# A minibinder against an Enterobacter DNA-cytosine methyltransferase

A tyrosine flanked by acidic residues marks this site on the target, a DNA-cytosine methyltransferase from Enterobacter. Its ring offers a broad packing surface in otherwise charged surroundings.

Target sequence: MDITRSYAKQLRRELTKEERRQWYLLRSRRFENYKFRRQHPVGNYILDFACCAARLAIELDGGQDAENQEYDRQRTLWLNQKGWYVIRFWNNELCNNEEAVLEKILETLKTLLPSPRPSP

Starting minibinder, 66 residues: SLEEFLRRIAGYSPEKAPSIIFPAVRAMGLSRREQKRLSRAIYSRWYRIRKRYLARLARRGGLPLQ

Backbone model:
Amino acid sequence: MDITRSYAKQLRRELTKEERRQWYLLRSRRFENYKFRRQHPVGNYILDFACCAARLAIELDGGQDAENQEYDRQRTLWLNQKGWYVIRFWNNELCNNEEAVLEKILETLKTLLPSPRPSP
Amino acid sequence: SLEEFLRRIAGYSPEKAPSIIFPAVRAMGLSRREQKRLSRAIYSRWYRIRKRYLARLARRGGLPLQ
């Protein structure tokens, strides 16, 4: 068995209930005018959630692991170079401050896709 | 081993190393979520190995050359 595959098996059991909650919220009436995709590939990266029309990537992060900071920096730089705007939330932000997370996403979408004709 | 592989590419740039690491992870047939997590972990380990490699080169370059 490839050592990389053994390492992958070790990671396989992580739960993603915050990811499922975020997806449920992105499909709600509040975001009805925006189309999101889960696990969307862009180049060598996979985005947790993506609004392709806005080129917005939404990322959930489960921890402050200093050893991953360079990965996240390089990923964001690469995505920015390809026209993607990246916002990142900690998993506990979604659990503890859900409304603030949704407000940030909606405000970001409005900035990236301003309505040419605001509704009366 | 994984560590030996990562040492062989320690000289690659941070933008080039993903072009080698991530396709290898993708070929494992994992879910996209698992691919992301594994790619992140392997890249982070590579980056630490690279920092050590570059530090060794800098010490060599700072010593009097023969």

All structures and outcomes here are computed predictions, plausible but untested by experiment.

That tyrosine is target Tyr71. The binder's third helix runs past it and also reaches target Tyr7 and the strand carrying Ile46. Each variant is compared with the parent sequence, the best design up to that point.

## Glutamate 34 to glutamine

Binder Glu34, in helix 3, forms a salt bridge with target Arg12. Predicted binding by the glutamine variant trails that of the parent sequence, which is kept. No reliable bound arrangement emerges. Glutamine is similar in size but neutral, so the missing charge is the likely cause.

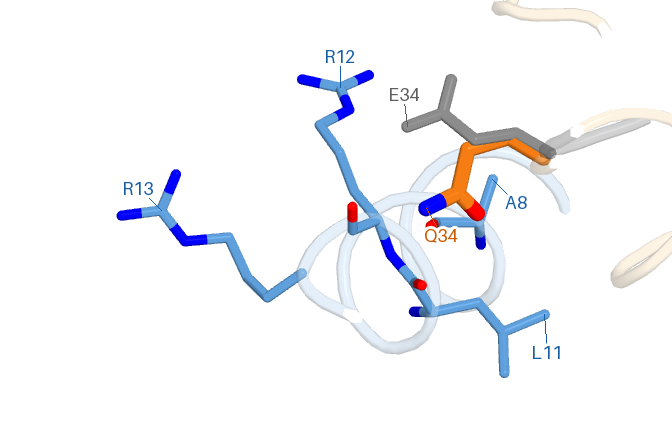
Glutamate 34 to glutamine, overlaid on the parent pose near target Arg12, with the old side chain gray, the new one orange and target residues blue. The close-ups each come from a single predicted structure, whose polar contacts are dashed; only those that persist from model to model count as bonds in the text.

## Glutamine 35 to tryptophan, leucine 38 to threonine, arginine 40 to leucine

In binder helix 3, Gln35 grazes target Ile46, and Leu38 rests against target Thr4 and Tyr7. Binder Arg40 pairs with target Asp61 and Asp72 while lying along Asn68 and Tyr71.

The computed effect on binding is a large reduction, and the parent sequence stays. The variant's placement is uncertain. Lost salt bridges and poorer hydrophobic packing could both contribute, but their effects cannot be separated.

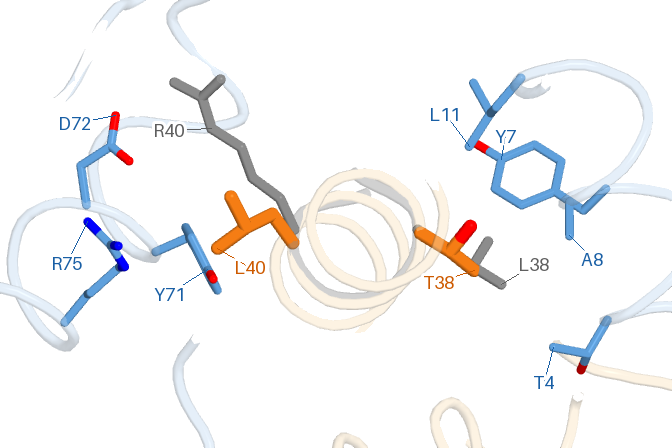
Arginine 40 to leucine and leucine 38 to threonine, overlaid on the parent pose near target Tyr7, Tyr71 and Asp72.

## Proline 18 to leucine, leucine 38 to tyrosine, arginine 40 to serine

Binder Pro18, in helix 2, brushes target Asn44 and Tyr45. Binder Leu38 again starts against target Thr4 and Tyr7, and Arg40 against the target aspartates.

The predicted verdict is strongly detrimental, so none of these replacements is kept. The model cannot place the variant with confidence. Serine lacks arginine's reach and charge, and tyrosine may crowd position 38, though neither explanation is tested alone.

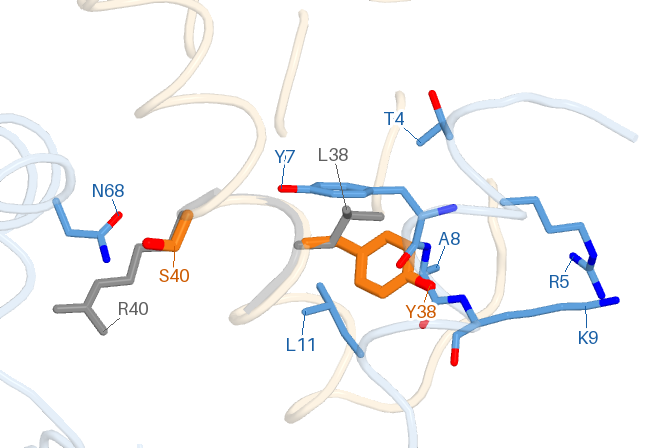
Leucine 38 to tyrosine and arginine 40 to serine, overlaid on the parent pose near target Thr4, Tyr7 and Asn68.

## Methionine 28 to glutamine, arginine 32 to methionine, serine 44 to histidine

Binder Met28, in helix 2, touches target Thr4 and makes a backbone hydrogen bond to Arg5. In helix 3, binder Arg32 engages target Gln39, Pro41 and Ile46, while Ser44 hydrogen-bonds to target Glu67 and Asn68.

This variant is expected to be a weaker binder than the parent sequence and is set aside. Its contacts are unresolved, but disrupted hydrogen bonding is a plausible cost.

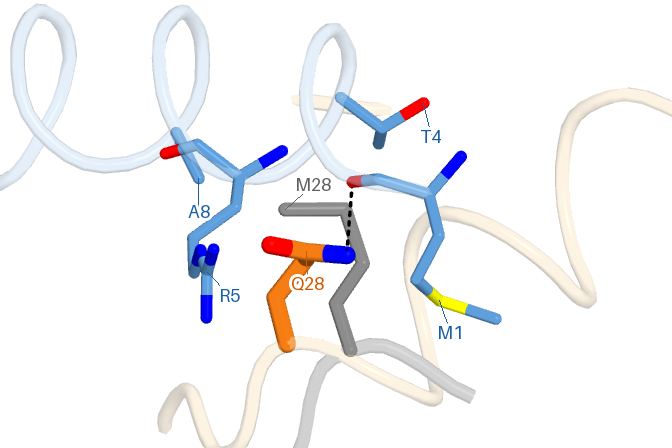
Methionine 28 to glutamine, beside target Thr4, Arg5 and Ala8.

## Serine 44 to asparagine

Binder Ser44, now replaced alone, hydrogen-bonds to target Asn68 and the backbone of Glu67. Modeling suggests that with asparagine the binder loses affinity, so serine remains. No dependable pose results. A small hydroxyl probably fits this close approach to the target helix better than a longer amide.

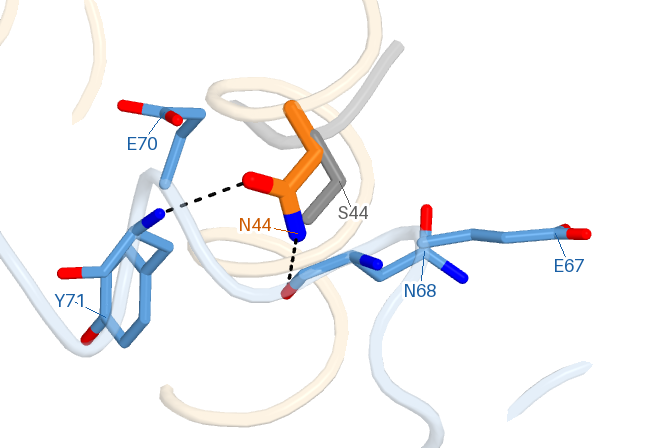
Serine 44 to asparagine, beside target Glu67 and Asn68.

## Tyrosine 47 to valine

Binder Tyr47, farther along helix 3, leans on target Glu70. With valine, the modeled complex seems about as tightly bound, and the parent sequence is retained. Valine still reaches Glu70, although binder Arg48 loses touch with target Glu67. The aromatic ring appears dispensable here.

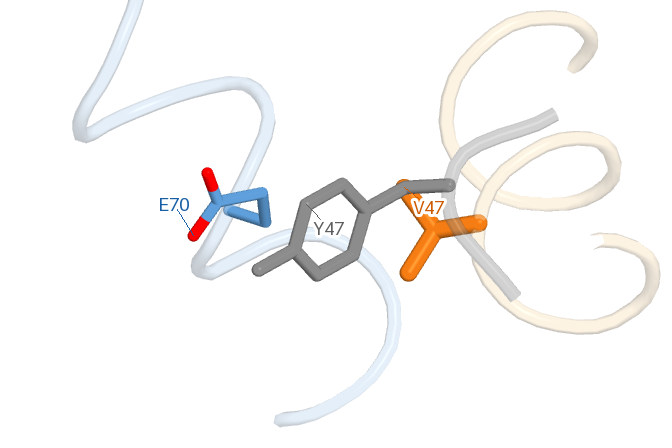
Tyrosine 47 to valine, beside target Glu70.

## Arginine 32 to glutamine

Binder Arg32 hydrogen-bonds to the backbone of target Gln39 and stretches across Gln39, Pro41 and Ile46. Predicted binding by the glutamine variant falls far behind that of the parent sequence, so arginine stays. No trustworthy complex emerges. Glutamine can donate hydrogen bonds, but it is uncharged and probably too short to reproduce both the bond and the packing.

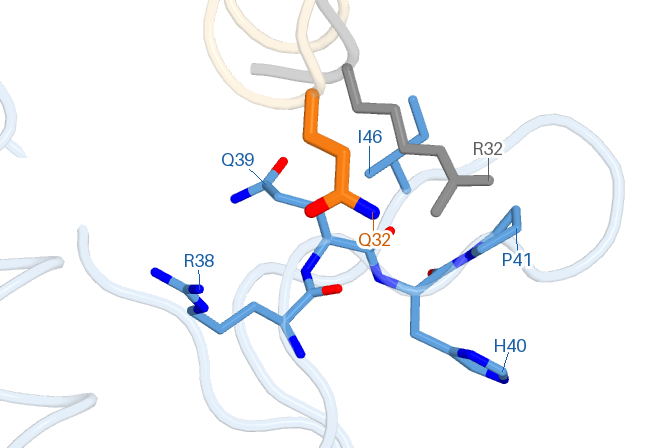
Arginine 32 to glutamine, overlaid on the parent pose near target Gln39, Pro41 and Ile46.

## Alanine 41 to arginine

Binder Ala41, in helix 3, sits against target Tyr7. The computed effect of arginine on binding is neutral, and alanine is kept. Arginine also contacts Tyr7 but finds no new partner, suggesting room for a long side chain with little to gain from it.

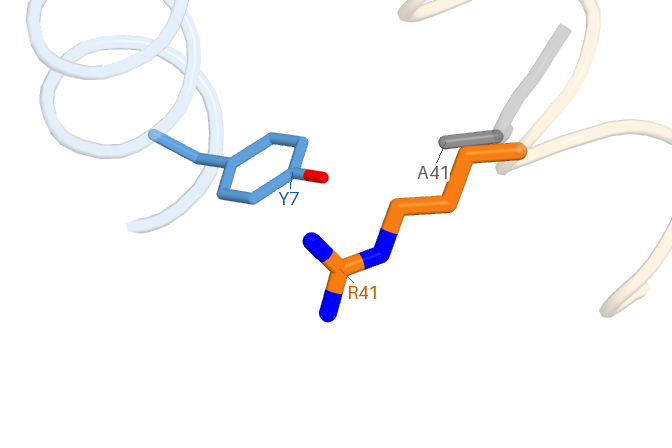
Alanine 41 to arginine, beside target Tyr7.

## Glutamate 15 to proline

Glu15, in a binder loop, only skims target Gln74. Proline is predicted to be inconsequential and is not adopted. It makes the same faint contact, so this peripheral position seems to tolerate both a stiffer backbone and the loss of charge.

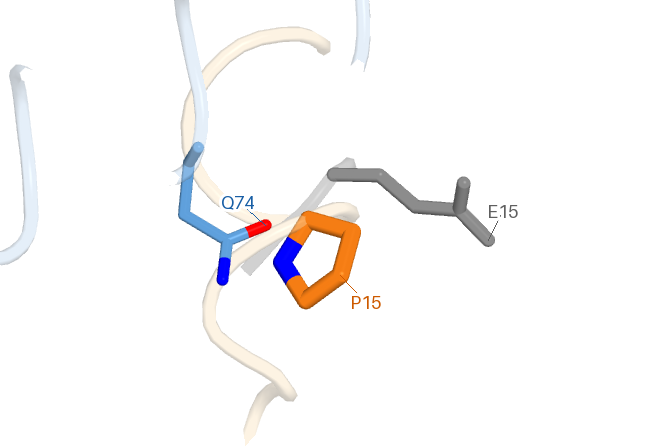
Glutamate 15 to proline, beside target Gln74.

## Proline 23 to alanine, lysine 36 to glutamine, tyrosine 47 to arginine

Binder Pro23, in helix 2, has no lasting target contact, and Tyr47 touches target Glu70. Binder Lys36, in helix 3, forms salt bridges with target Asp48 and Glu59, close to the like-charged Arg75.

This variant is modeled as a much weaker binder and is dropped. Its binding geometry is unclear. Removing lysine's charge from between two carboxylates is a likely cause, although the other replacements may share responsibility.

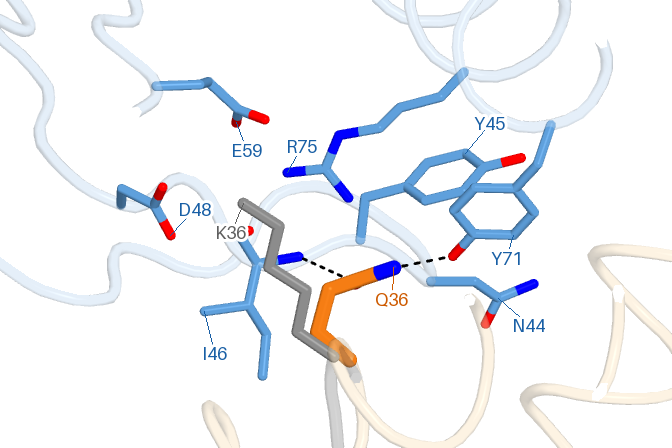
Lysine 36 to glutamine, beside target Asp48, Glu59 and Arg75.

## Phenylalanine 22 to methionine, serine 39 to histidine, tyrosine 43 to phenylalanine

Binder Phe22, in helix 2, covers target Asn44, Tyr45 and Tyr71. In helix 3, binder Ser39 scarcely reaches Tyr71, while Tyr43 lies against target Glu70 and Tyr71.

Modeling suggests a large gain in affinity, and this variant becomes the parent sequence.

Binder His39 now fits against target Asn44, Tyr45 and Tyr71 and hydrogen-bonds to Tyr71. Binder Met22 keeps only the Asn44 contact, and Phe43 stays on Tyr71. The whole binder shifts: its Arg33 gains hydrogen bonds to the backbone of target Arg13 and Glu14, its Arg37 approaches the like-charged Arg13, and its Arg40 loses the bridge to target Asp61.

Histidine plausibly takes over the packing role of Phe22 while adding a polar anchor, but the gain belongs to the replacements as a group.

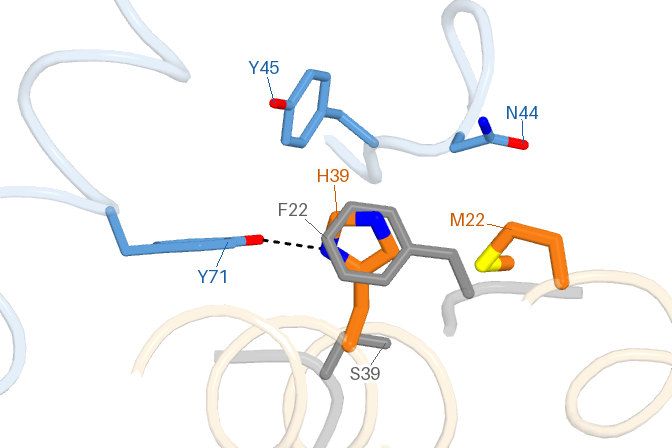
Phenylalanine 22 to methionine and serine 39 to histidine, beside target Asn44, Tyr45 and Tyr71.

## Isoleucine 42 to leucine

Binder Ile42, in helix 3, makes no consistent contact with the target. With leucine, the predicted complex seems more tightly bound, and the replacement joins the parent sequence.

Leu42 reaches target Tyr7. Binder Pro14 and Pro18 settle against target Gln74 and Tyr45 respectively, and binder Arg26 hydrogen-bonds to the backbone of target Gly43. Binder Ser44 and Tyr47 give up some packing. Leucine branches farther from the backbone than isoleucine, which may suit the helix and seat the binder better.

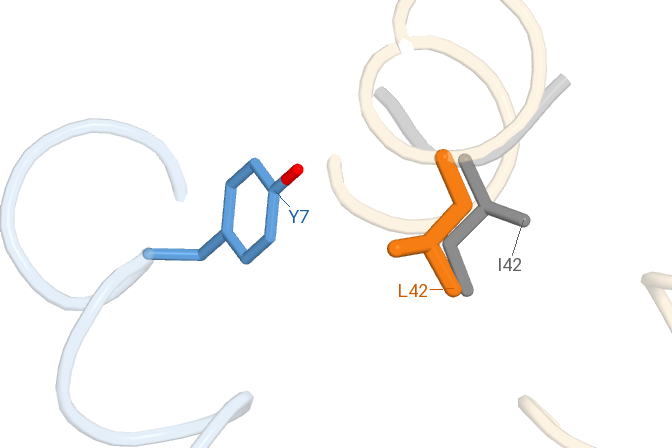
Isoleucine 42 to leucine, beside target Tyr7.

## Leucine 42 to phenylalanine

Binder Leu42 rests on target Tyr7. Computed binding by the phenylalanine variant lags far behind that of the parent sequence, so leucine stays.

The ring touches target Thr4 as well as Tyr7, and binder Arg40 regains target Asp61. However, the contacts just acquired by binder Pro14, Pro18 and Arg26 disappear. The bulkier side chain may lever helix 2 away, so extra local contact need not mean a better interface.

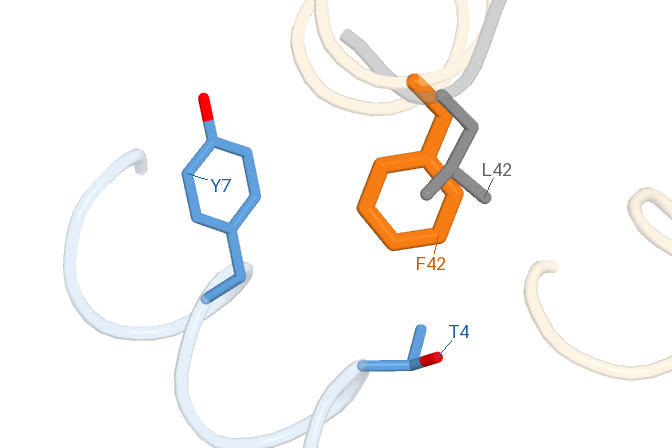
Leucine 42 to phenylalanine, beside target Thr4 and Tyr7.

## Arginine 40 to leucine, phenylalanine 43 to arginine, tyrosine 47 to arginine

In the parent sequence, binder Arg40 pairs with target Asp72 and lies along Asn68 and Tyr71. Binder Phe43 meets target Glu70 and Tyr71, and Tyr47 meets Glu70.

The predicted effect on binding is a steep reduction, and the parent sequence stands. The variant has no well-defined pose. New arginines near this acidic helix apparently cannot make up for a lost salt bridge and altered packing around Tyr71.

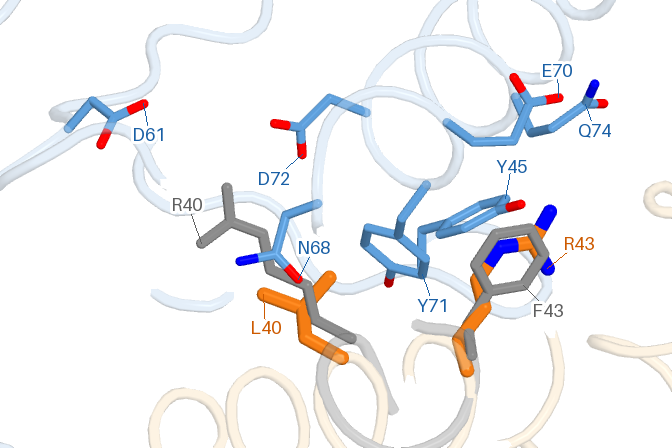
Arginine 40 to leucine and phenylalanine 43 to arginine, overlaid on the parent pose near target Glu70, Tyr71 and Asp72.

## Methionine 22 to tryptophan, alanine 41 to glutamine, leucine 42 to arginine

Binder Met22 touches target Asn44, while Ala41 and Leu42 both touch target Tyr7. The modeled verdict is severely detrimental, and the variant is discarded. Its contacts cannot be assigned reliably. Since position 41 tolerates arginine, bulk at 22 or charge at 42 seems the likelier cause.

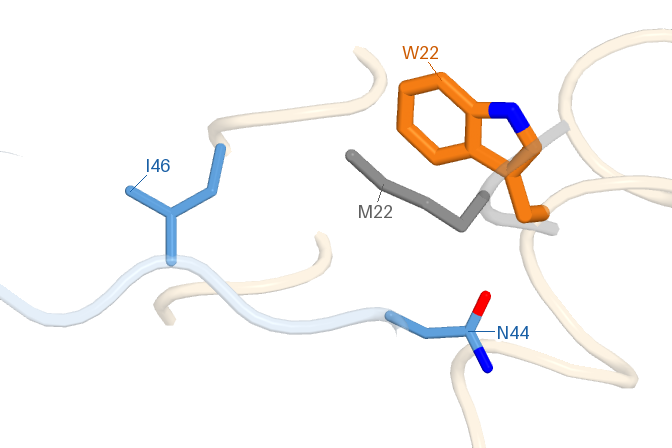
Methionine 22 to tryptophan, overlaid on the parent pose near target Asn44 and Ile46.

## Proline 18 to glutamate, arginine 26 to proline, leucine 42 to histidine

Binder Pro18 rests on target Tyr45, Arg26 bonds to the backbone of target Gly43, and Leu42 contacts target Tyr7. This variant is expected to bind far more weakly than the parent sequence, which is kept. No convincing placement is found. Proline may distort helix 2, and the polar replacements may weaken packing on the tyrosines.

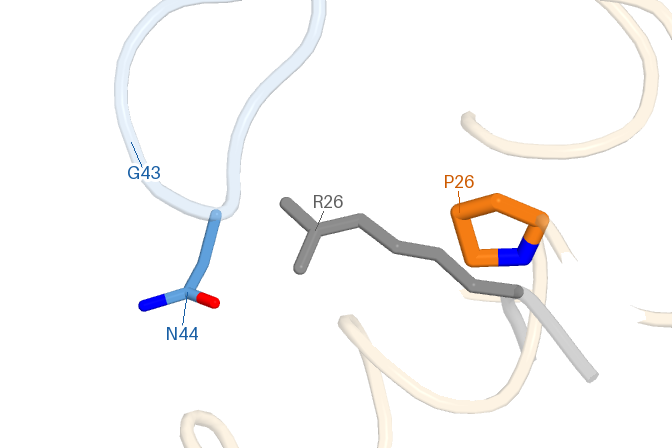
Arginine 26 to proline, overlaid on the parent pose near target Gly43 and Asn44.

## The resulting design

The best design carries phenylalanine 22 to methionine, serine 39 to histidine, isoleucine 42 to leucine and tyrosine 43 to phenylalanine. It is predicted to bind far better than the starting design, with a confidently modeled interface.

Final sequence: SLEEFLRRIAGYSPEKAPSIIMPAVRAMGLSRREQKRLHRALFSRWYRIRKRYLARLARRGGLPLQ

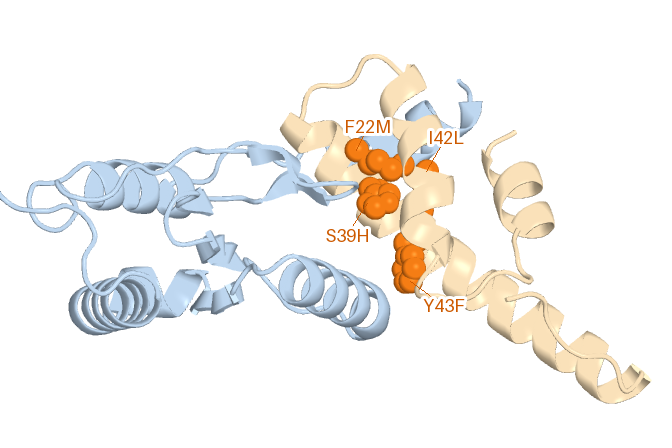
The final complex, with the target pale blue, the binder pale orange and side chains that differ from the start as orange spheres.

## What this target wants from a binder

The predictions favor an interface carried by binder helix 3. Single replacements support a long, positive arginine at 32 against target Gln39, Pro41 and Ile46, a small serine at 44 against target Glu67 and Asn68, and leucine at 42 against target Tyr7. They also favor an acidic residue at 34, at least in the starting pose.

Grouped replacements give less direct support for positive charges at 36, facing target Asp48 and Glu59, and at 40, facing target Asp72, and for leucine at 38. Around target Asn44, Tyr45 and Tyr71, the favored binder combination is Met22, His39 and Phe43.

Binder positions 15, 41 and 47 each tolerate a quite different side chain, with no predicted gain. The models argue against shortening Arg32, enlarging Ser44, neutralizing the salt-bridging residues at 34, 36 and 40, or placing phenylalanine, and possibly polar side chains, at 42.